The site addressed here, on an ASCH domain-containing protein from candidate division MSBL1, poses a problem of mixed chemistry. Its strands and loops place hydrophobic side chains close to serines, an arginine and several acids, so a binder has to cover nonpolar surface while accommodating polar and charged neighbours. All structures and binding outcomes described here come from computation, not measurement.

Target sequence: MDRLFVPLKTEPFQWFRSGKKKWELRGISSQFNRDTVVPSRSVELRKGYNGESIWGIVDCVETFGSLESVVDNLDFRAIIPPTETRGGFLSRAKELLSGYDEFIAFRVLIEDKEK

Starting nanobody (VHH) sequence: QVQLQESGGGLVQAGGSLRLSCAASGSTSRFDSMGWYRQAPGKQREFVAISFEDRTLYAGSVKGRFTISRDNAKNTVYLQMNSLEPEDTAVYYCNVLLNYKIYWGQGTQVTVSA

This is the structural model for those sequences.
Amino acid sequence: MDRLFVPLKTEPFQWFRSGKKKWELRGISSQFNRDTVVPSRSVELRKGYNGESIWGIVDCVETFGSLESVVDNLDFRAIIPPTETRGGFLSRAKELLSGYDEFIAFRVLIEDKEK
Amino acid sequence: QVQLQESGGGLVQAGGSLRLSCAASGSTSRFDSMGWYRQAPGKQREFVAISFEDRTLYAGSVKGRFTISRDNAKNTVYLQMNSLEPEDTAVYYCNVLLNYKIYWGQGTQVTVSA
């Protein structure tokens, strides 16, 4: 069994690296669902498909039937750090996750880089 | 069916050391990860340390004091806990991941007195 592969655009990758982002949010799919995203599974966060990686584990997993329920239950700044308001998060998340009606959020604990 | 047995808990004075062990039985396959969580009274269970993919990860509060290791031949994970503090008092649970399933031990009590 392999690590959970999480390709990211540059900004989300840097937010994880800096510690501002704790949660990854995805639409439920064959790659990201309750059967594949499980606590203690290793995670590779990769910048794109060919870039650098940071490693961690899945800490906890939540599923949601709407993006509104995501923001009602999780700190949206830990998902998309630049968003300042609930409405700002929802607008951006709805655009990014267009076409999904079920969502999975997982908190990633990042491998610490000692010095 | 996977079963986990923790051992090595007990009472120790602050500054002391303990070594926890967790032996897994019921599978001959190598586990995808093996780790430790803890839960203090009235608090949520929190991550302590995990071994995965020839890597290790520690909670910030234990880094430099705790060392996780594993013996794949024995399907056993260890937690060496040094420089123990009263805030480390908790029930320590091991867990293992095999084929997308997580298994938990029953826990072992660690108590650190001032």

Residues are numbered sequentially along each chain, without an antibody numbering scheme. Initially, the binder's framework Phe47 and CDR2 residues Ile50, Phe52 and Leu57 gather around target Ile57, while CDR3 lies across target Met1 and the stretch from Thr36 to Arg41. Binder Arg55 and Lys63 form salt bridges with target Glu111 and Asp112, respectively. Each candidate is built on the baseline, the best design so far, and compared with it. All replacements are in the binder.

If p.Asp32Glu/p.Tyr100Trp is introduced, the predicted verdict for binding is impairment. In the baseline, CDR1 Asp32 touches target Met1, and CDR3 Tyr100 lies against target Met1, Thr36 and Arg41. Both replacements add bulk near Met1 and may crowd it, but the candidate has no reliable pose to confirm this. Neither is kept.

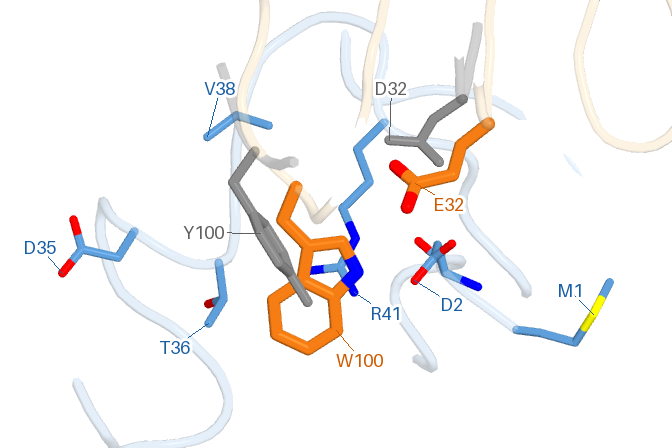
The p.Asp32Glu/p.Tyr100Trp replacements near target Met1, Thr36 and Arg41, with old side chains gray, new ones orange and target residues blue. These views use one predicted model apiece and draw its polar contacts as dashes; a bond that most other predictions lack is treated as absent in the text.

Once p.Ser33Ala/p.Tyr100Leu/p.Ile102Val is introduced, the modelled interaction strengthens. At CDR1 position 33, alanine gives up a hydrogen bond to the target Ser40 backbone. In CDR3, Leu100 retains only target Arg41 from the tyrosine's partners, while Val102 adds target Val38 to the existing Pro39 contact. Packing on target Met1 and Ile110 is lost, and binder Asp32 approaches the like-charged target Asp2. Smaller aliphatic groups may seat CDR3 better, although the contacts do not readily explain the gain. All three replacements enter the baseline.

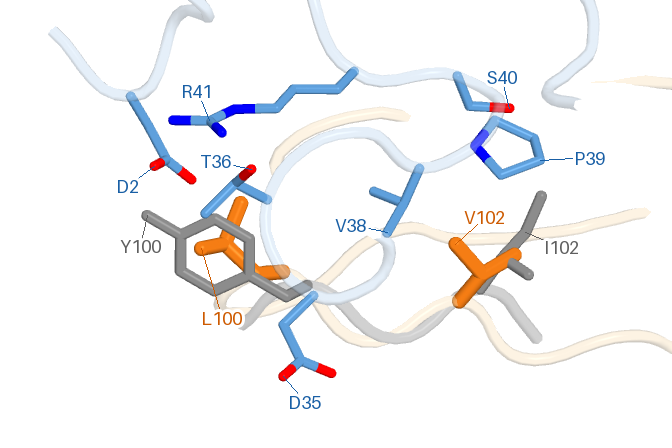
The p.Tyr100Leu/p.Ile102Val replacements beside target Val38, Pro39 and Arg41.

The predicted effect of p.Phe52His/p.Leu100Gln on binding, judged against the baseline, is a large reduction. CDR2 Phe52 ordinarily rests on target Ser42 and Ile57, and Leu100 on target Arg41. Polar groups would be costlier to remove from water at both places, a plausible explanation that remains untested because the candidate's placement is uncertain.

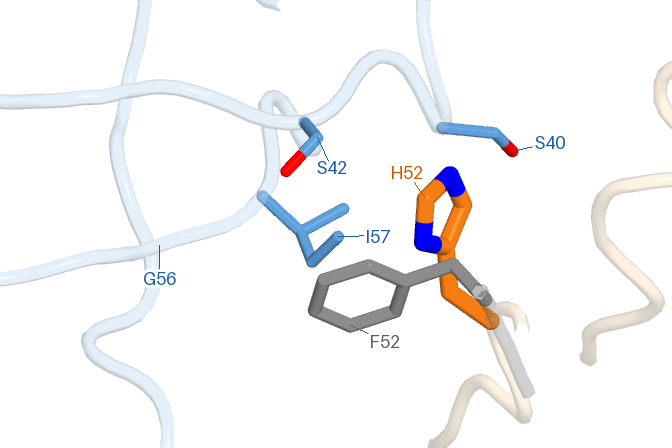
The p.Phe52His replacement near target Ser40, Ser42 and Ile57.

If p.Phe52Met/p.Leu57Tyr/p.Leu100Phe is made, binding is likely to be much poorer. In the baseline, binder Leu57 fits against target Ile57 and Glu111, with Phe52 also on that isoleucine and Leu100 on target Arg41. The new residues remain largely hydrophobic, which suggests a problem of shape, but no dependable complex emerges.

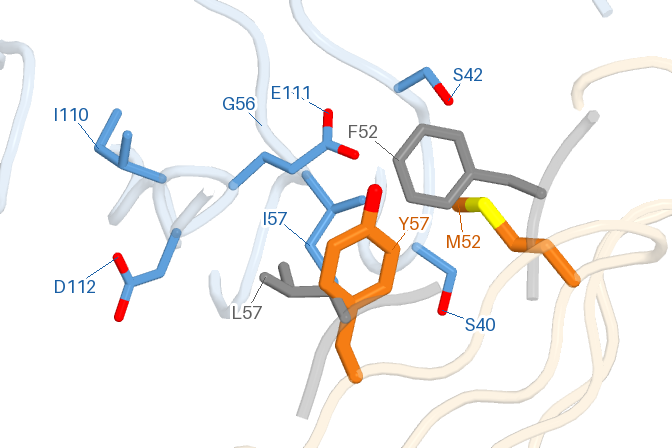
The p.Phe52Met/p.Leu57Tyr replacements near target Ser42, Ile57 and Glu111.

For the p.Tyr58Arg/p.Leu100Lys variant, the computed strength of binding shrinks sharply. CDR2 Tyr58 only grazes target Lys115 in the baseline, while Leu100 meets target Arg41. Each replacement would bring a positive charge toward another, so repulsion is a reasonable inference, though the pose is unresolved. The baseline stands.

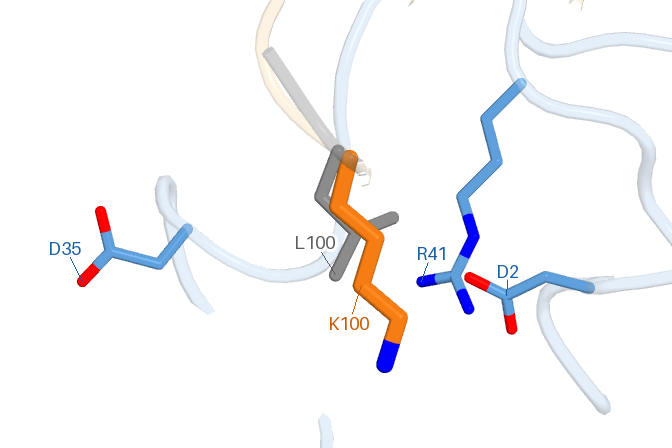
The p.Leu100Lys replacement near target Asp2, Asp35 and Arg41.

Variant p.Phe52Leu gives a gain in predicted affinity. Whereas phenylalanine packs against target Ser42 and Ile57, leucine only brushes target Ser40, Ile57 and Glu111. Binder Arg55 acquires a hydrogen bond to target Ser42, and framework Trp104 takes over target Pro39 from Val102. Removing the ring may let these neighbours settle more favorably. This single replacement accounts for the gain and is carried forward.

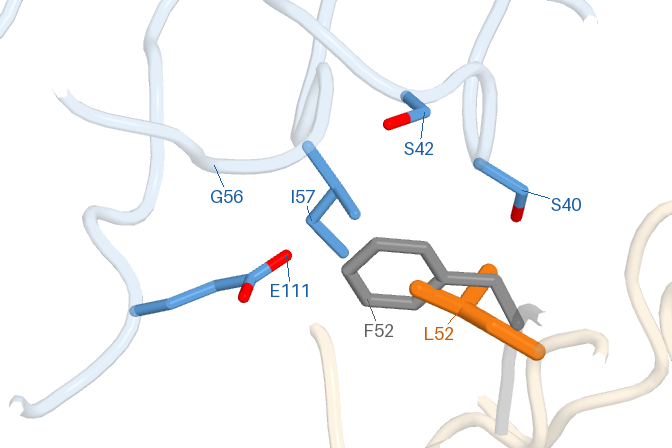
The p.Phe52Leu replacement among target Ser40, Ser42, Ile57 and Glu111.

If p.Arg55Thr/p.Leu100Asp is introduced, the computed verdict is severe impairment. Threonine lacks the charge for the salt bridge from CDR2 Arg55 to target Glu111, and is probably too short to reach target Ser42. Aspartate at position 100 could in principle pair with target Arg41, but it sacrifices nonpolar packing, and target Asp2 and Asp35 are nearby. No trustworthy pose is available to distinguish these effects.

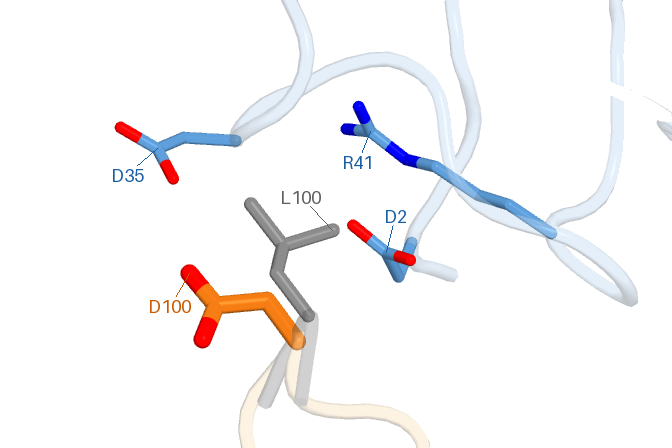
The p.Leu100Asp replacement, laid onto the earlier design's pose, near target Asp2, Asp35 and Arg41.

Once p.Arg30Ile/p.Leu57Met is introduced, the interaction is predicted to strengthen. CDR1 position 30 has no stable target contact with either residue. Binder Met57 preserves the packing on target Ile57 and Glu111 and extends it to Leu109, as suits a long, flexible, nonpolar chain. That is the more visible explanation, although an indirect contribution from Ile30 cannot be excluded. Both replacements join the baseline.

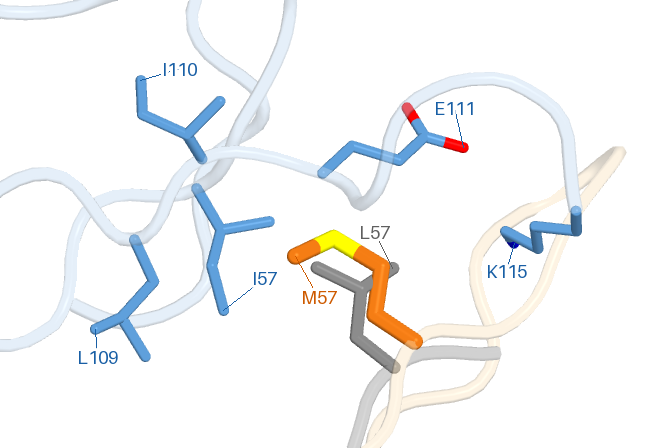
The p.Leu57Met replacement beside target Ile57, Leu109 and Glu111.

The effect of p.Ile50Phe/p.Leu52Ala/p.Leu100Phe on modelled binding is a steep reduction. In CDR2, Phe50 meets the same target Ser40 and Ile57 as the isoleucine, while Ala52 loses leucine's light contacts. Phe100 adds target Met1 to Arg41, and binder Arg55 and Leu97 gain packing on target Trp55 and Val38, respectively. These additions leave the decline unexplained, though awkwardly fitting rings or a gap at position 52 could contribute.

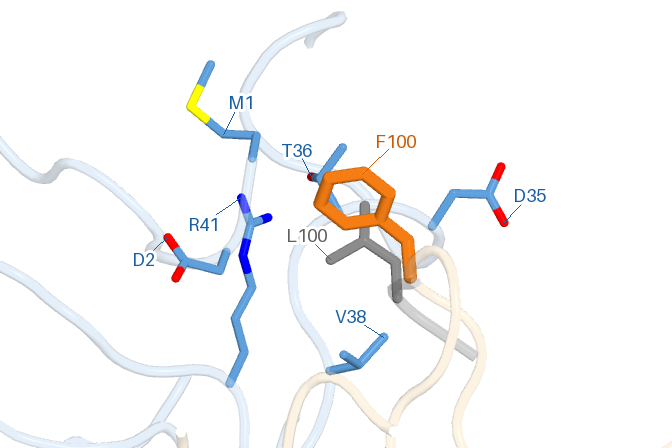
The p.Leu100Phe replacement near target Met1, Thr36 and Arg41.

If p.Met57Ile/p.Asn99Asp/p.Leu100Gly is made, binding is expected to be far poorer. The binder's new Ile57 keeps target Glu111 but loses target Ile57 and Leu109. Gly100 leaves target Arg41 and only skims Asp35 and Val38, while CDR3 position 99 has no lasting contact before or after. Reduced nonpolar coverage in both loops is the likely cause.

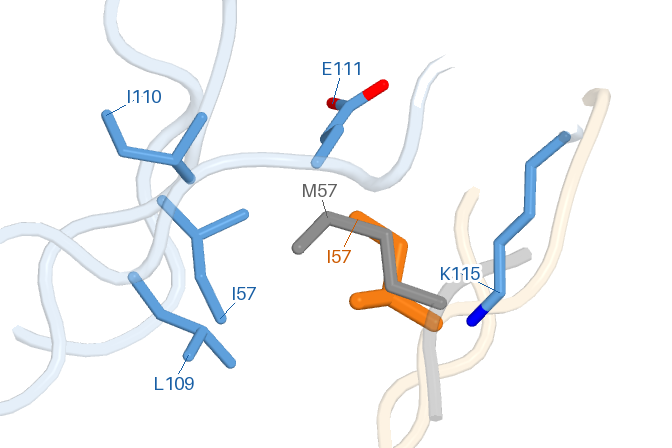
The p.Met57Ile replacement near target Ile57, Leu109 and Glu111.

For the p.Thr56Ile/p.Leu100Phe variant, the predicted strength of binding shrinks. Neither residue at CDR2 position 56 engages the target consistently. Phe100 reaches target Met1 and Thr36 as well as Arg41. Binder Asp32 and Leu97 also pack against Met1, with Asp32 hydrogen-bonding to its backbone. The richer contacts do not account for the result, and the baseline is retained.

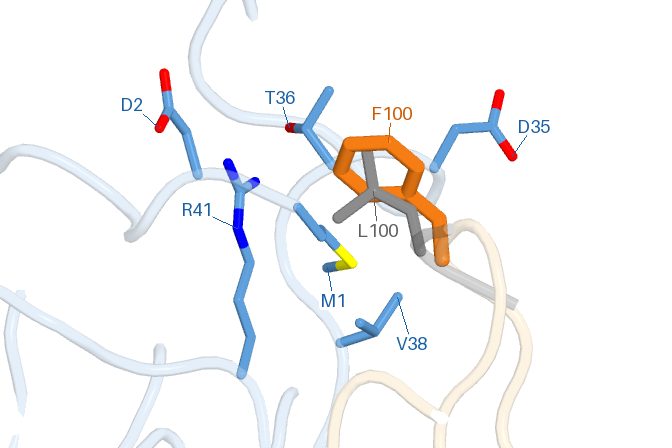
The p.Leu100Phe replacement with target Met1, Thr36, Val38 and Arg41.

Variant p.Asp54Gly/p.Leu100Met gives a large loss in predicted affinity. CDR2 Asp54 touches target Met1 in the baseline, and glycine forfeits that contact. Met100 keeps target Arg41 and adds Thr36, while binder Val102 regains target Pro39. Since CDR3 packing survives, the lost contact or a looser CDR2 may be responsible, but the two replacements cannot be separated.

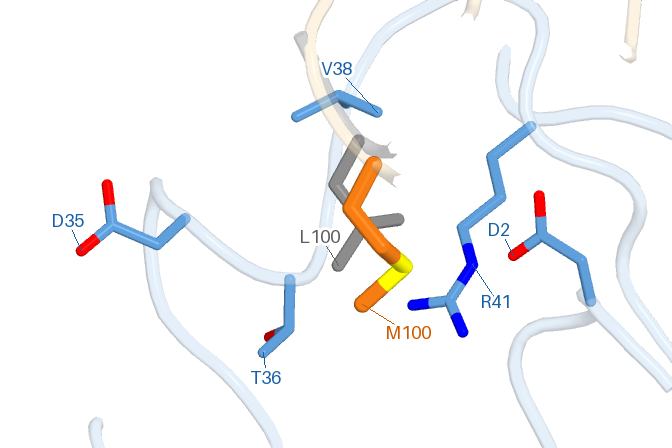
The p.Leu100Met replacement beside target Thr36, Val38 and Arg41.

If p.Asp54Tyr/p.Leu97Asn is introduced, the predicted verdict is again a major impairment. Tyr54 fails to maintain the contact with target Met1. In CDR3, Asn97 trades leucine's packing on target Arg41 for a hydrogen bond to target Ser40, while framework Tyr37 loses its own bond to that serine. One hydrogen bond thus appears merely to displace another, leaving the lost packing uncompensated.

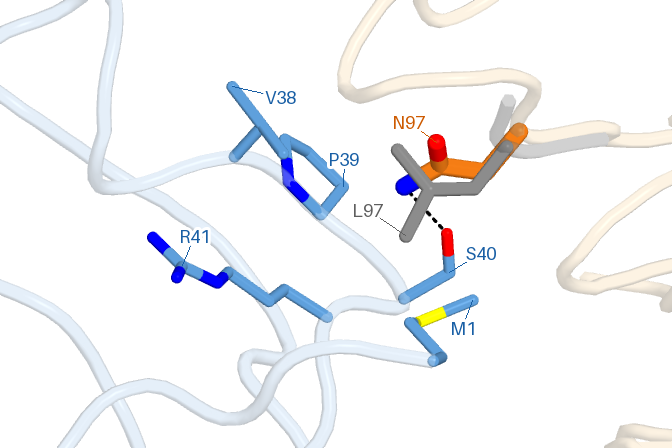
The p.Leu97Asn replacement near target Ser40 and Arg41.

Once p.Thr56Gln/p.Met57Val is introduced, the computed interaction weakens. Position 56 still has no regular partner. Binder Val57 holds target Ile57 and Glu111 but falls short of Leu109, and a new hydrogen bond from binder Tyr37 to the target Val58 backbone apparently does not make up the difference. The result is consistent with methionine's reach being useful.

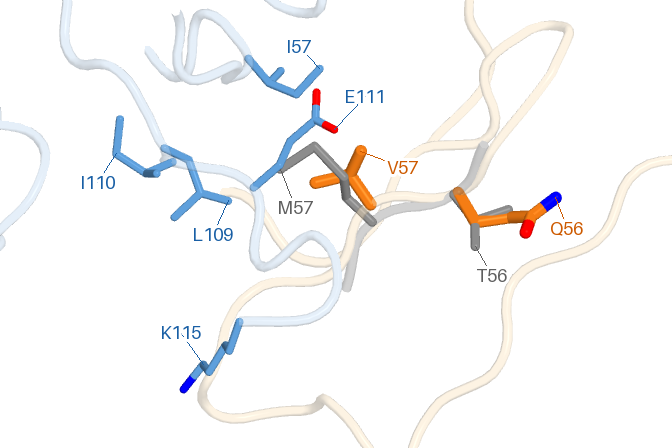
The p.Thr56Gln/p.Met57Val replacements near target Ile57, Leu109 and Glu111.

The expected effect of p.Ile50Asn/p.Asp54Val/p.Val102Leu on binding is a large reduction. In the baseline, Ile50 covers target Ser40 and Ile57, Asp54 meets target Met1, and Val102 meets target Val38. Placing an amide against the target's isoleucine may be costly, but three simultaneous changes and an uncertain pose prevent attribution.

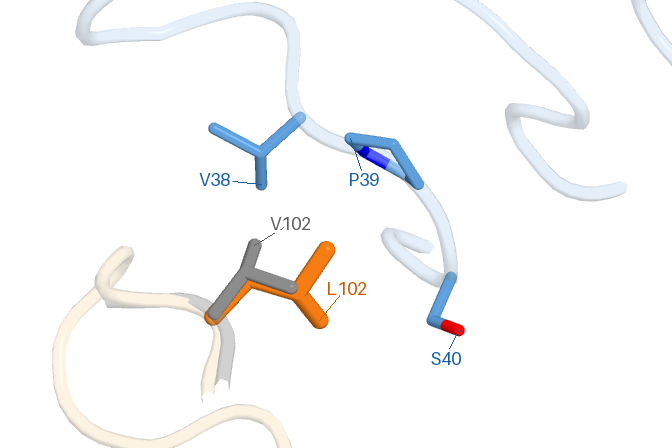
The p.Val102Leu replacement near target Val38, Pro39 and Ser40.

If p.Ile50Gln/p.Val102Phe is made, binding is predicted to be much poorer. Glutamine again makes position 50 polar opposite target Ile57, and phenylalanine needs far more room than valine beside target Val38. Either could disrupt the fit, and the modelling does not settle on a credible arrangement. Neither replacement is kept.

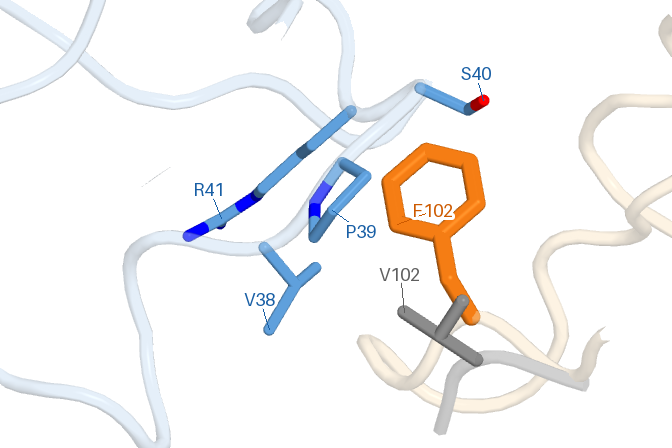
The p.Val102Phe replacement, laid onto the earlier design's pose, near target Val38, Pro39 and Arg41.

The best design overall carries p.Arg30Ile/p.Ser33Ala/p.Phe52Leu/p.Leu57Met/p.Tyr100Leu/p.Ile102Val. It is predicted to bind far better than the starting nanobody, and its interface is modelled with confidence.

Final sequence: QVQLQESGGGLVQAGGSLRLSCAASGSTSIFDAMGWYRQAPGKQREFVAISLEDRTMYAGSVKGRFTISRDNAKNTVYLQMNSLEPEDTAVYYCNVLLNLKVYWGQGTQVTVSA

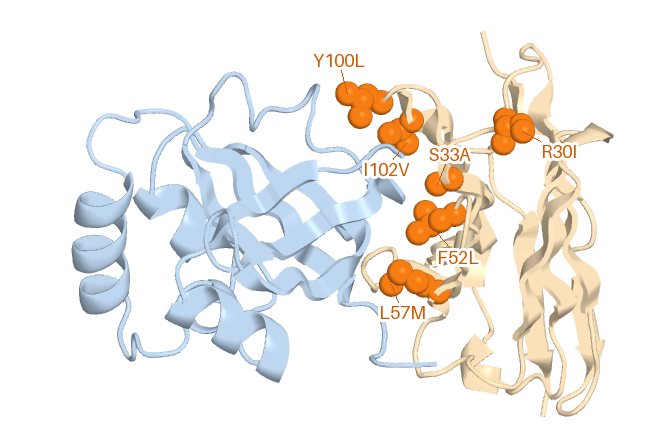
The final complex, with the target pale blue, the binder pale orange and side chains that differ from the start as orange spheres.

The predictions favor two nonpolar patches on the binder. In one, Phe47, Ile50 and Met57 cover target Ile57 and Leu109, with a long, flexible chain preferred at position 57 and leucine preferred to phenylalanine at nearby position 52. In the other, Leu97 and Leu100 lie against target Arg41, a compact Val102 meets Val38, and Trp104 meets Pro39. The favored design also keeps its polar anchors: binder Tyr37 and Asn95 hydrogen-bond to target Ser40, Arg55 engages target Ser42 and Glu111, and Lys63 pairs with target Asp112. Binder Asp54 supplies the contact with target Met1.

The predictions argue against polar or charged residues in the nonpolar patches, aromatic rings at positions 50, 57, 100 and 102, short branched chains at 57, and removal of Asp54 or Arg55. These cautions rest on combined replacements, so they are less certain than the preference at position 52. Additional contacts alone are a poor guide, and the computed results favor aliphatic side chains of suitable size and reach, bordered by complementary polar groups.